# Designing a minibinder against a bacterial DUF5615 protein

The target was a bacterial DUF5615 domain-containing protein, or possibly one domain of it.

Target sequence: MRVLFDQGTPAPLRNHLPDHHVSTAHELGWNNLKNGELLQQAEFSGFEVLVTTDQNLRYQQNLAGRTIAIVVLSTTSWPRIRTFAHHIANVLASIKPNSYIEILVPRNY

The starting design was a helical minibinder of 83 residues: MTRKERKIIRDFLNFLESIKEELSSEDIQEYIDYFEEQLEKGNKKAIYGNAKILYEEVFKELKDEEKKKVFKERLEELKEIAQ

Backbone model:
Amino acid sequence: MRVLFDQGTPAPLRNHLPDHHVSTAHELGWNNLKNGELLQQAEFSGFEVLVTTDQNLRYQQNLAGRTIAIVVLSTTSWPRIRTFAHHIANVLASIKPNSYIEILVPRNY
Amino acid sequence: MTRKERKIIRDFLNFLESIKEELSSEDIQEYIDYFEEQLEKGNKKAIYGNAKILYEEVFKELKDEEKKKVFKERLEELKEIAQ
Repeated sequence: MRVLFDQGTPAPLRNHLPDHHVSTAHELGWNNLKNGELLQQAEFSGFEVLVTTDQNLRYQQNLAGRTIAIVVLSTTSWPRIRTFAHHIANVLASIKPNSYIEILVPRNY
Repeated sequence: MTRKERKIIRDFLNFLESIKEELSSEDIQEYIDYFEEQLEKGNKKAIYGNAKILYEEVFKELKDEEKKKVFKERLEELKEIAQ
């Protein structure tokens, strides 16, 4: 899948997603886009999934008409995310268009 | 990327190497590898953005106030060159 990381998603997570084509907002020069603009640009550019740490996204944006899937990570902590990266990869492998999934990353390793 | 900007980023990477054993060295090494890759590509904004994420996690784990201060100072230098 073509996967976009938002500005708050730790870039090292890409090392654990080898079956996906990962880009980050920072690398594309989209680091200053607001969530609505980011989602619109991501869909226009052919991204299939947005990975974000912004847990308020669904309250801020109208998602009903979008094809891009959204995965929300419950933390920005790379140590916690890294130990859970296999589960995140499994979610991405089965995610469907227009879906919205929150992944609760455990506090304990 | 200018020589001065490259030195600022390399000094930051050297600082991370000096503290990685106080933290989970595997987690820090993956950030170091990412920053080295982005330095080669000239992606100053990507380096700053991810260094800021790392600062939030390192701040919670560091016990040494002097190292926290150094990290914050390095982060401000990265912010300046990413503008």

The site combined the target's stretch from Gly8 to His16, a polar patch around Glu27, and the segment from Thr76 to Arg82, which includes Trp78 and Pro79. The binder faced it with its second and third helices. All structures and effects described here came from computation, not experiment.

## Step 1: Glu26Gln + Glu30Leu

The Glu26Gln + Glu30Leu variant was predicted to be severely impaired. Both glutamates, on the binder's second helix, had formed salt bridges with target Arg82, and Glu30 had also hydrogen-bonded to target Asn15 and His16. The variant could not be placed reliably, plausibly because neither replacement offered a negative charge.

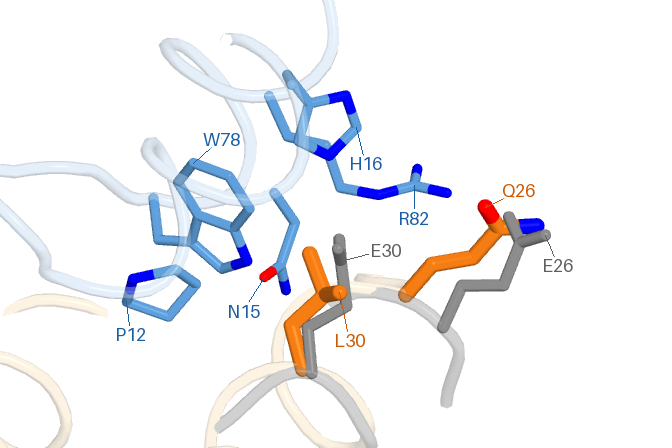
Glu26Gln + Glu30Leu laid onto the earlier pose near target Asn15, His16 and Arg82, with old side chains gray, new ones orange and target residues blue. These views use one predicted model apiece and draw its polar contacts as dashes; some don't hold up in repeat predictions, and the text doesn't count them.

## Step 2: Asp27Ser + Gln38Met + Glu57Arg

The Asp27Ser + Gln38Met + Glu57Arg variant was expected to bind far worse. Binder Asp27 had paired with target Arg82, Gln38 had only grazed the site, and Glu57, on the third helix, had rested against target Thr76 and Ser77. No dependable binding mode emerged. A charge reversal near an arginine-bearing segment may have hurt, but its effect was not isolated.

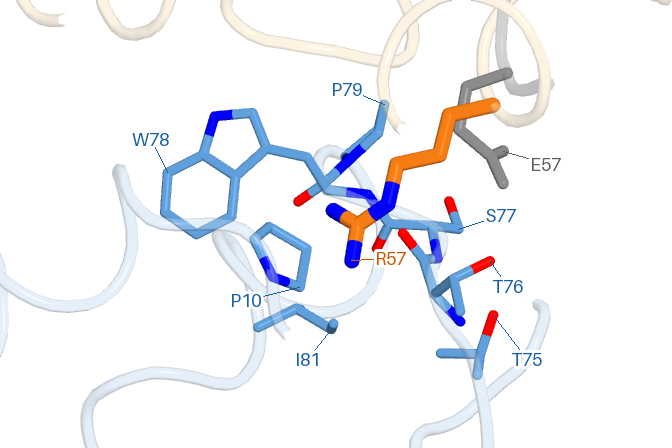
Glu57Arg laid onto the earlier pose beside target Thr76, Ser77 and Trp78.

## Step 3: Asn50Gln + Glu57Asp

In the model, Asn50Gln + Glu57Asp appeared to strengthen binding. Binder Asn50 had hydrogen-bonded to the backbone of target Ala11. Glutamine, one methylene longer, kept that bond, reached the backbone of Thr9 and lay against Pro10 and Ala11. The shorter binder Asp57 touched target Ser77 but not Thr76, and binder Glu30 lost its bond to target Asn15. The amide's extra reach was a likely, though unproven, source of the gain. Both substitutions entered the working design.

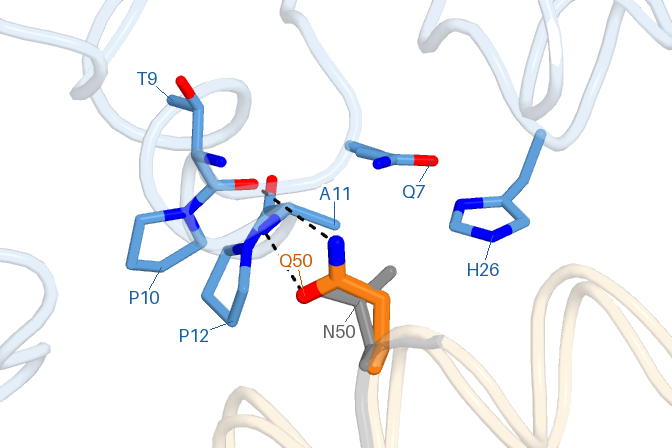
Asn50Gln beside target Thr9, Pro10 and Ala11.

## Step 4: Glu30Gln + Tyr31Leu

The computed verdict on Glu30Gln + Tyr31Leu was strongly detrimental. Binder Glu30 had engaged target His16 and Arg82, while the Tyr31 ring had lain against target Pro12 and Trp78. Glutamine lacks the charge and leucine the flat face, and either loss might explain why no credible complex was found.

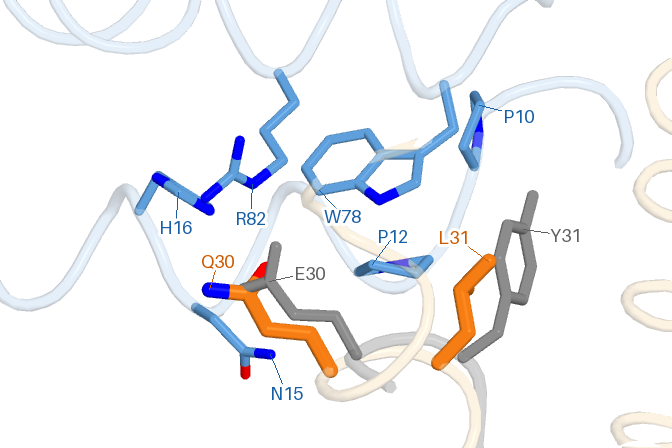
Glu30Gln + Tyr31Leu laid onto the earlier pose near target Pro12, His16, Trp78 and Arg82.

## Step 5: Glu30Asn + Tyr34Arg + Gln38Asp

The Glu30Asn + Tyr34Arg + Gln38Asp variant was predicted to bind much more weakly. Binder Tyr34 had covered target Ala11 and Arg14 and hydrogen-bonded to target Glu27. Arginine there risked repulsion from Arg14, aspartate at the peripheral position 38 added an acid near Glu27, and Asn30 could not form the salt bridge. With the variant's placement uncertain, these remained possibilities.

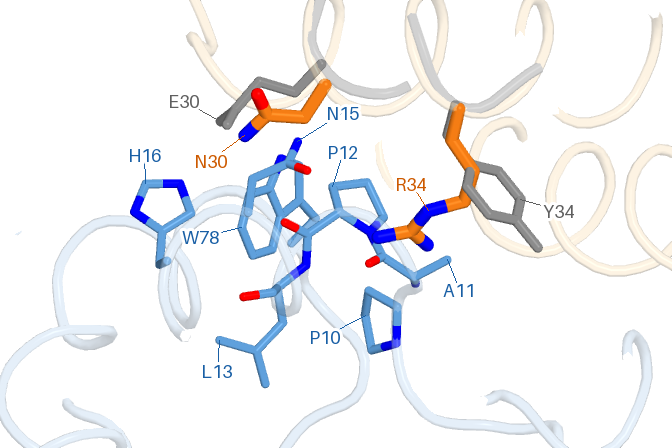
Glu30Asn + Tyr34Arg laid onto the earlier pose near target Ala11, Asn15 and His16.

## Step 6: Glu26Ile + Ala46Tyr

By calculation, Glu26Ile + Ala46Tyr appeared to compromise binding severely. Binder Ile26 touched target Pro79 instead of pairing with Arg82. On the third helix, Tyr46 turned alanine's glancing contact with target His26 and Glu27 into packing and bonded to the His26 backbone. Binder Asp57 gained contacts too, but Asp27 lost its packing on target Trp78 and Pro79, and Tyr34 its hydrogen bond. The new contacts apparently did not repay these losses.

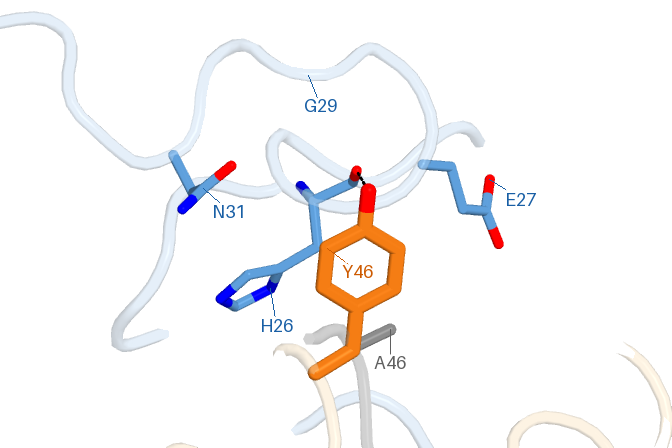
Ala46Tyr beside target His26 and Glu27.

## Step 7: Glu30Asn + Tyr31Gln + Ala46Arg

Glu30Asn + Tyr31Gln + Ala46Arg was computed to be highly unfavorable. The binder gave up an acid facing target Arg82 and the ring against Pro12 and Trp78, while gaining a long cation near target His26 and Glu27. No trustworthy pose resulted, perhaps because amides could replace neither the charge nor the nonpolar surface.

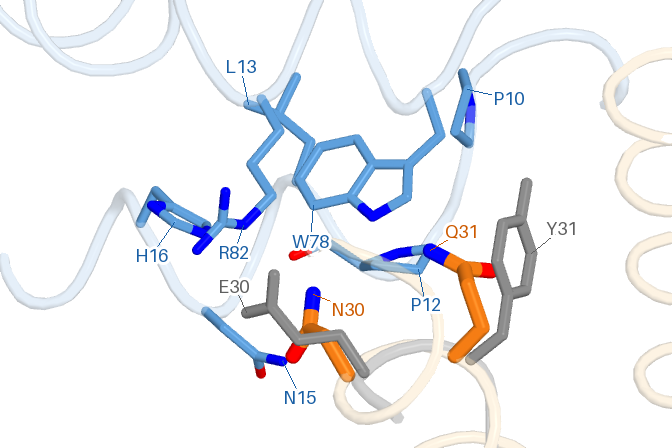
Glu30Asn + Tyr31Gln laid onto the earlier pose near target Pro12, Trp78 and Arg82.

## Step 8: Asp27Asn + Tyr31Phe

The Asp27Asn + Tyr31Phe variant was predicted to bind better. Binder Phe31 kept the contacts with target Pro12 and Trp78, suggesting that the hydroxyl was dispensable. Binder Asn27 surrendered the salt bridge to target Arg82 but still lay against Trp78 and Pro79, and a backbone hydrogen bond to Trp78 returned. Binder Glu30 and Asp57 added packing against target Pro12 and Pro79, respectively. Less polar groups may have suited this ring-rich surface. Both substitutions were kept.

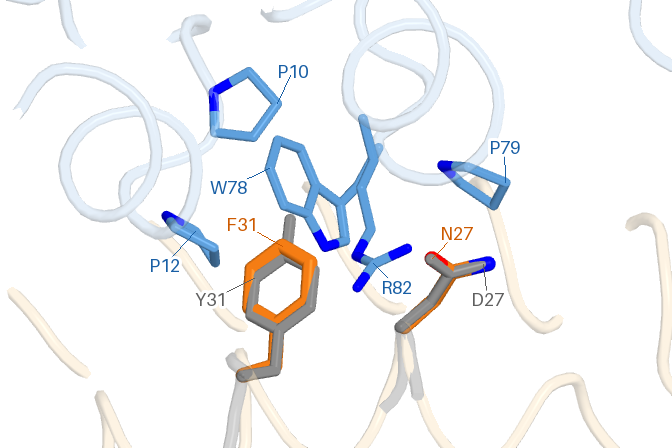
Asp27Asn + Tyr31Phe beside target Pro12, Trp78, Pro79 and Arg82.

## Step 9: Glu26Lys + Tyr34Phe

In the prediction, Glu26Lys + Tyr34Phe appeared to weaken binding, so the working design stood. Binder Lys26 lost the salt bridge to target Arg82 and merely brushed Trp78. Binder Phe34 still covered target Ala11 but lost contact with Arg14 and, lacking a hydroxyl, could not bond to Glu27. That target acid also now lay close to the like charge of binder Glu37.

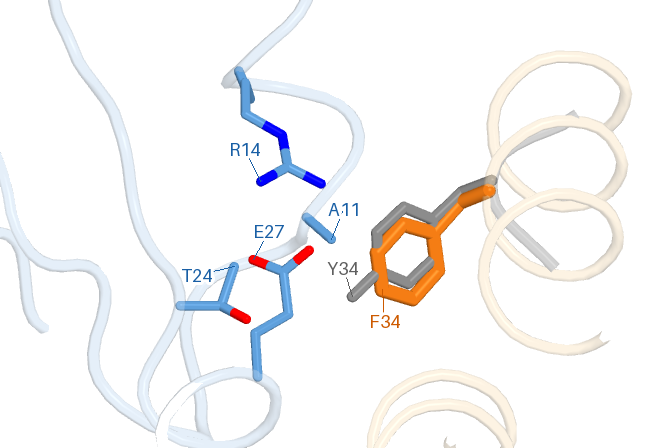
Tyr34Phe beside target Ala11, Arg14 and Glu27.

## Step 10: Asn27Ile + Glu30Tyr + Ile53Gln

The modelled effect of Asn27Ile + Glu30Tyr + Ile53Gln was very damaging. Binder Ile53 had packed along target Gly8, Thr9 and Pro10. Making it polar coincided with a branched residue beside target Trp78 and a bulky ring in place of the acid facing Arg82. The complex could not be modelled with confidence, and the causes were inseparable.

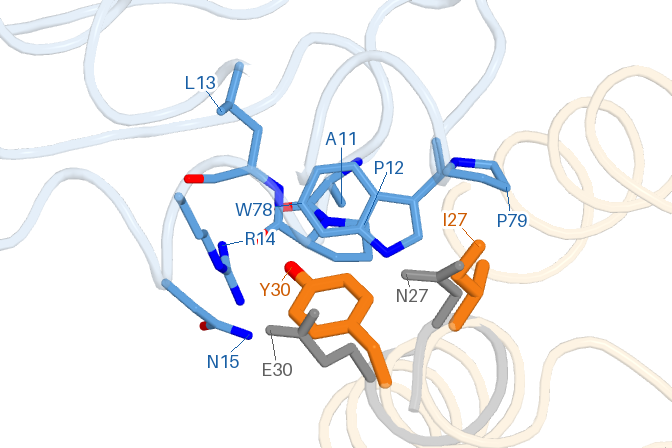
Glu30Tyr + Asn27Ile laid onto the earlier pose near target Pro12, Asn15, Trp78 and Pro79.

## Step 11: Glu26Lys + Tyr34Met

The Glu26Lys + Tyr34Met variant was expected to bind far worse. Binder Lys26 made no lasting contact, and Met34 retained only target Ala11. Step 9 had carried the same lysine with a milder penalty, suggesting that a ring served position 34 better than a flexible chain.

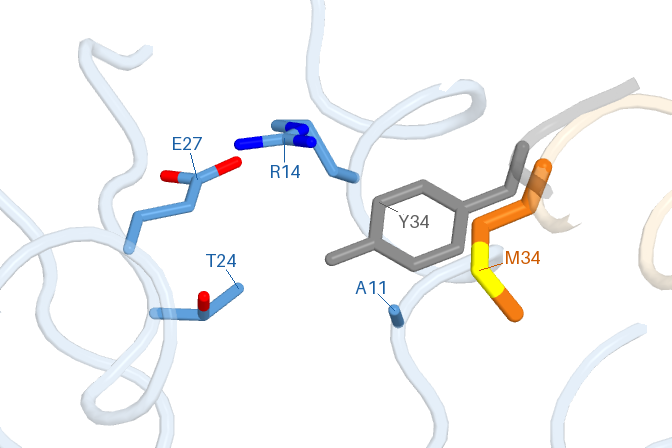
Tyr34Met beside target Ala11, Arg14 and Glu27.

## Step 12: Ser24Asp + Asn27Ala + Lys45Ile

As modelled, Ser24Asp + Asn27Ala + Lys45Ile appeared to boost binding. Binder Ala27 lost side-chain packing on target Trp78 but kept the backbone bond and the contact with Pro79. Binder Asp24, in a loop, newly grazed target Pro79, while Ile45, like the lysine, only skirted target His26 and Asn31. Binder Glu30 regained its bond to target Asn15 and left Pro12. These small shifts did not clearly explain the gain. All three substitutions were carried forward.

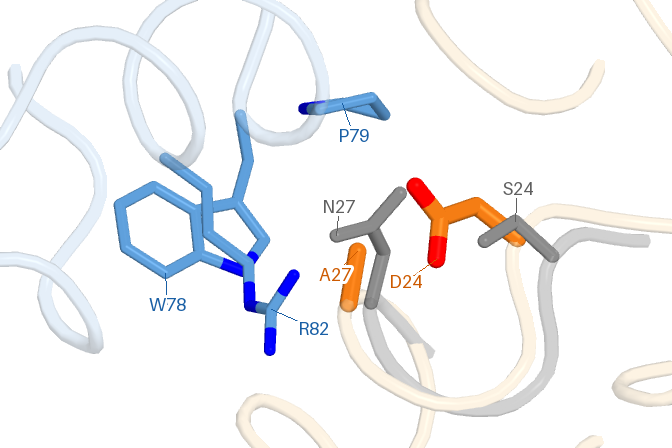
Asn27Ala + Ser24Asp near target Trp78, Pro79 and Arg82.

## Step 13: Leu13Ile + Ile19Val

Leu13Ile + Ile19Val was computed to be detrimental. Both positions lay on the binder's first helix, off the interface. Binder Glu26 even gained packing on target Arg82, so the contacts did not account for the decline.

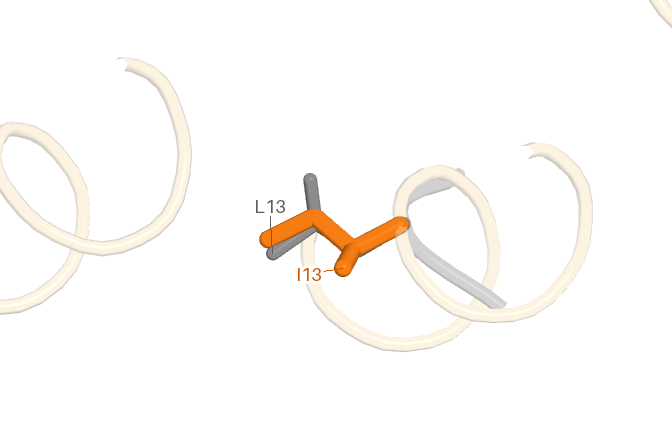
Leu13Ile, with no target residue near enough to draw.

## Step 14: Ser25Glu + Lys60Asp

The Ser25Glu + Lys60Asp variant was predicted to bind about as well and was not adopted. Neither binder position held a contact before or after, although Asp24 settled against target Pro79. Extra negative charge without a partner seemed to offer little.

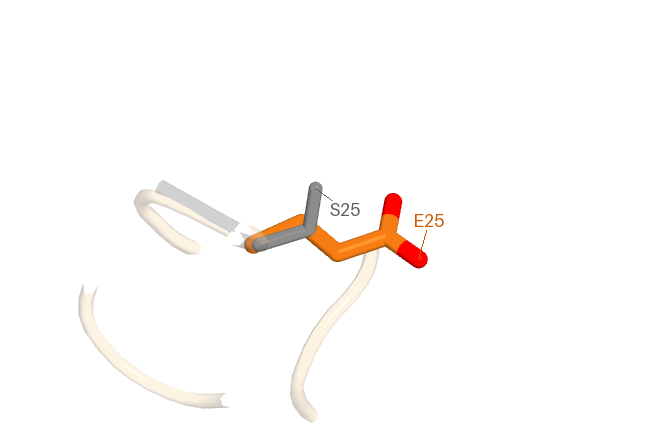
Ser25Glu, with no target residue near enough to draw.

## Step 15: Ile8Val + Glu56Asn + Ala82Val

By calculation, Ile8Val + Glu56Asn + Ala82Val appeared neutral, and the working design stayed. These positions, on the binder's first, third and fourth helices, made no persistent target contacts. Added packing of binder Asp24 on target Pro79 and Phe31 on Pro10 brought no evident benefit.

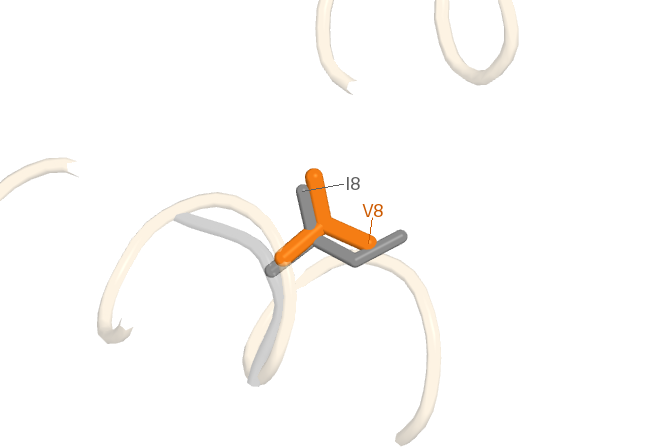
Ile8Val, with no target residue near enough to draw.

## Step 16: Glu30Gln + Tyr34Ile + Asn43Gln

The predicted effect of Glu30Gln + Tyr34Ile + Asn43Gln was severely detrimental. Binder Glu30 had linked target Asn15, His16, Trp78 and Arg82, and Tyr34 had bonded to target Glu27, whereas Asn43, in a loop, was marginal. No reliable pose survived, probably reflecting the loss of the charge, the phenol or both.

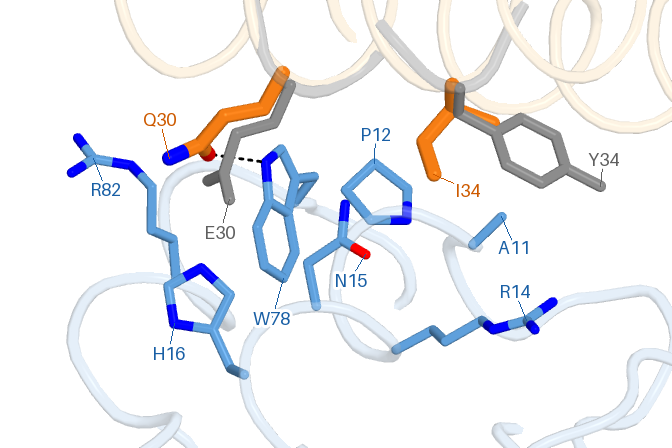
Glu30Gln + Tyr34Ile laid onto the earlier pose near target Ala11, Asn15, His16 and Arg82.

## The final design

The best design came from step 12 and carried Ser24Asp + Asp27Ala + Tyr31Phe + Lys45Ile + Asn50Gln + Glu57Asp relative to the start. It was predicted to bind far better, through a confidently modelled interface.

Final sequence: MTRKERKIIRDFLNFLESIKEELDSEAIQEFIDYFEEQLEKGNKIAIYGQAKILYEDVFKELKDEEKKKVFKERLEELKEIAQ

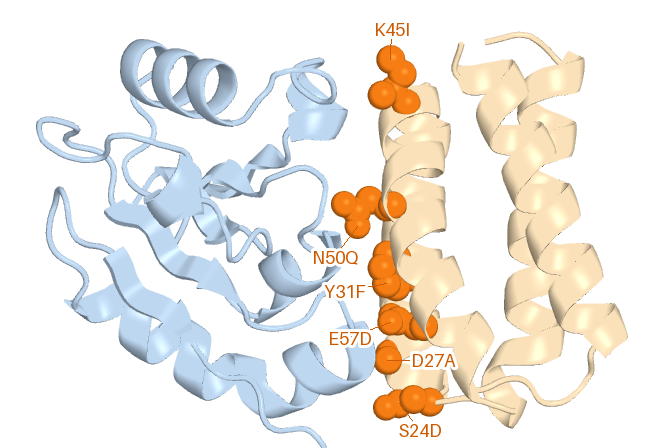
The final complex, with the target pale blue, the binder pale orange and side chains differing from the start as orange spheres.

## What the target wants from a binder

The predictions favored glutamates at binder positions 26 and 30, both paired with target Arg82, with Glu30 also bonding to Asn15 and His16. Every variant replacing either fared worse, although always alongside other substitutions. Position 27 needed no charge, and alanine sufficed beside target Trp78 and Pro79.

The favored designs had phenylalanine at binder position 31, against target Pro12 and Trp78, and tyrosine at 34, whose hydroxyl could reach target Glu27. On the third helix they used Gln50 to bond to the backbone of target Thr9 and Ala11, nonpolar Ile53 against Gly8 and Pro10, and a short acid, Asp57, beside Ser77.

The predictions argued against neutralizing or reversing the two glutamates and against giving up either aromatic ring. Bulk at binder position 46 appeared only in much poorer variants, and substitutions away from the interface offered no predicted gain.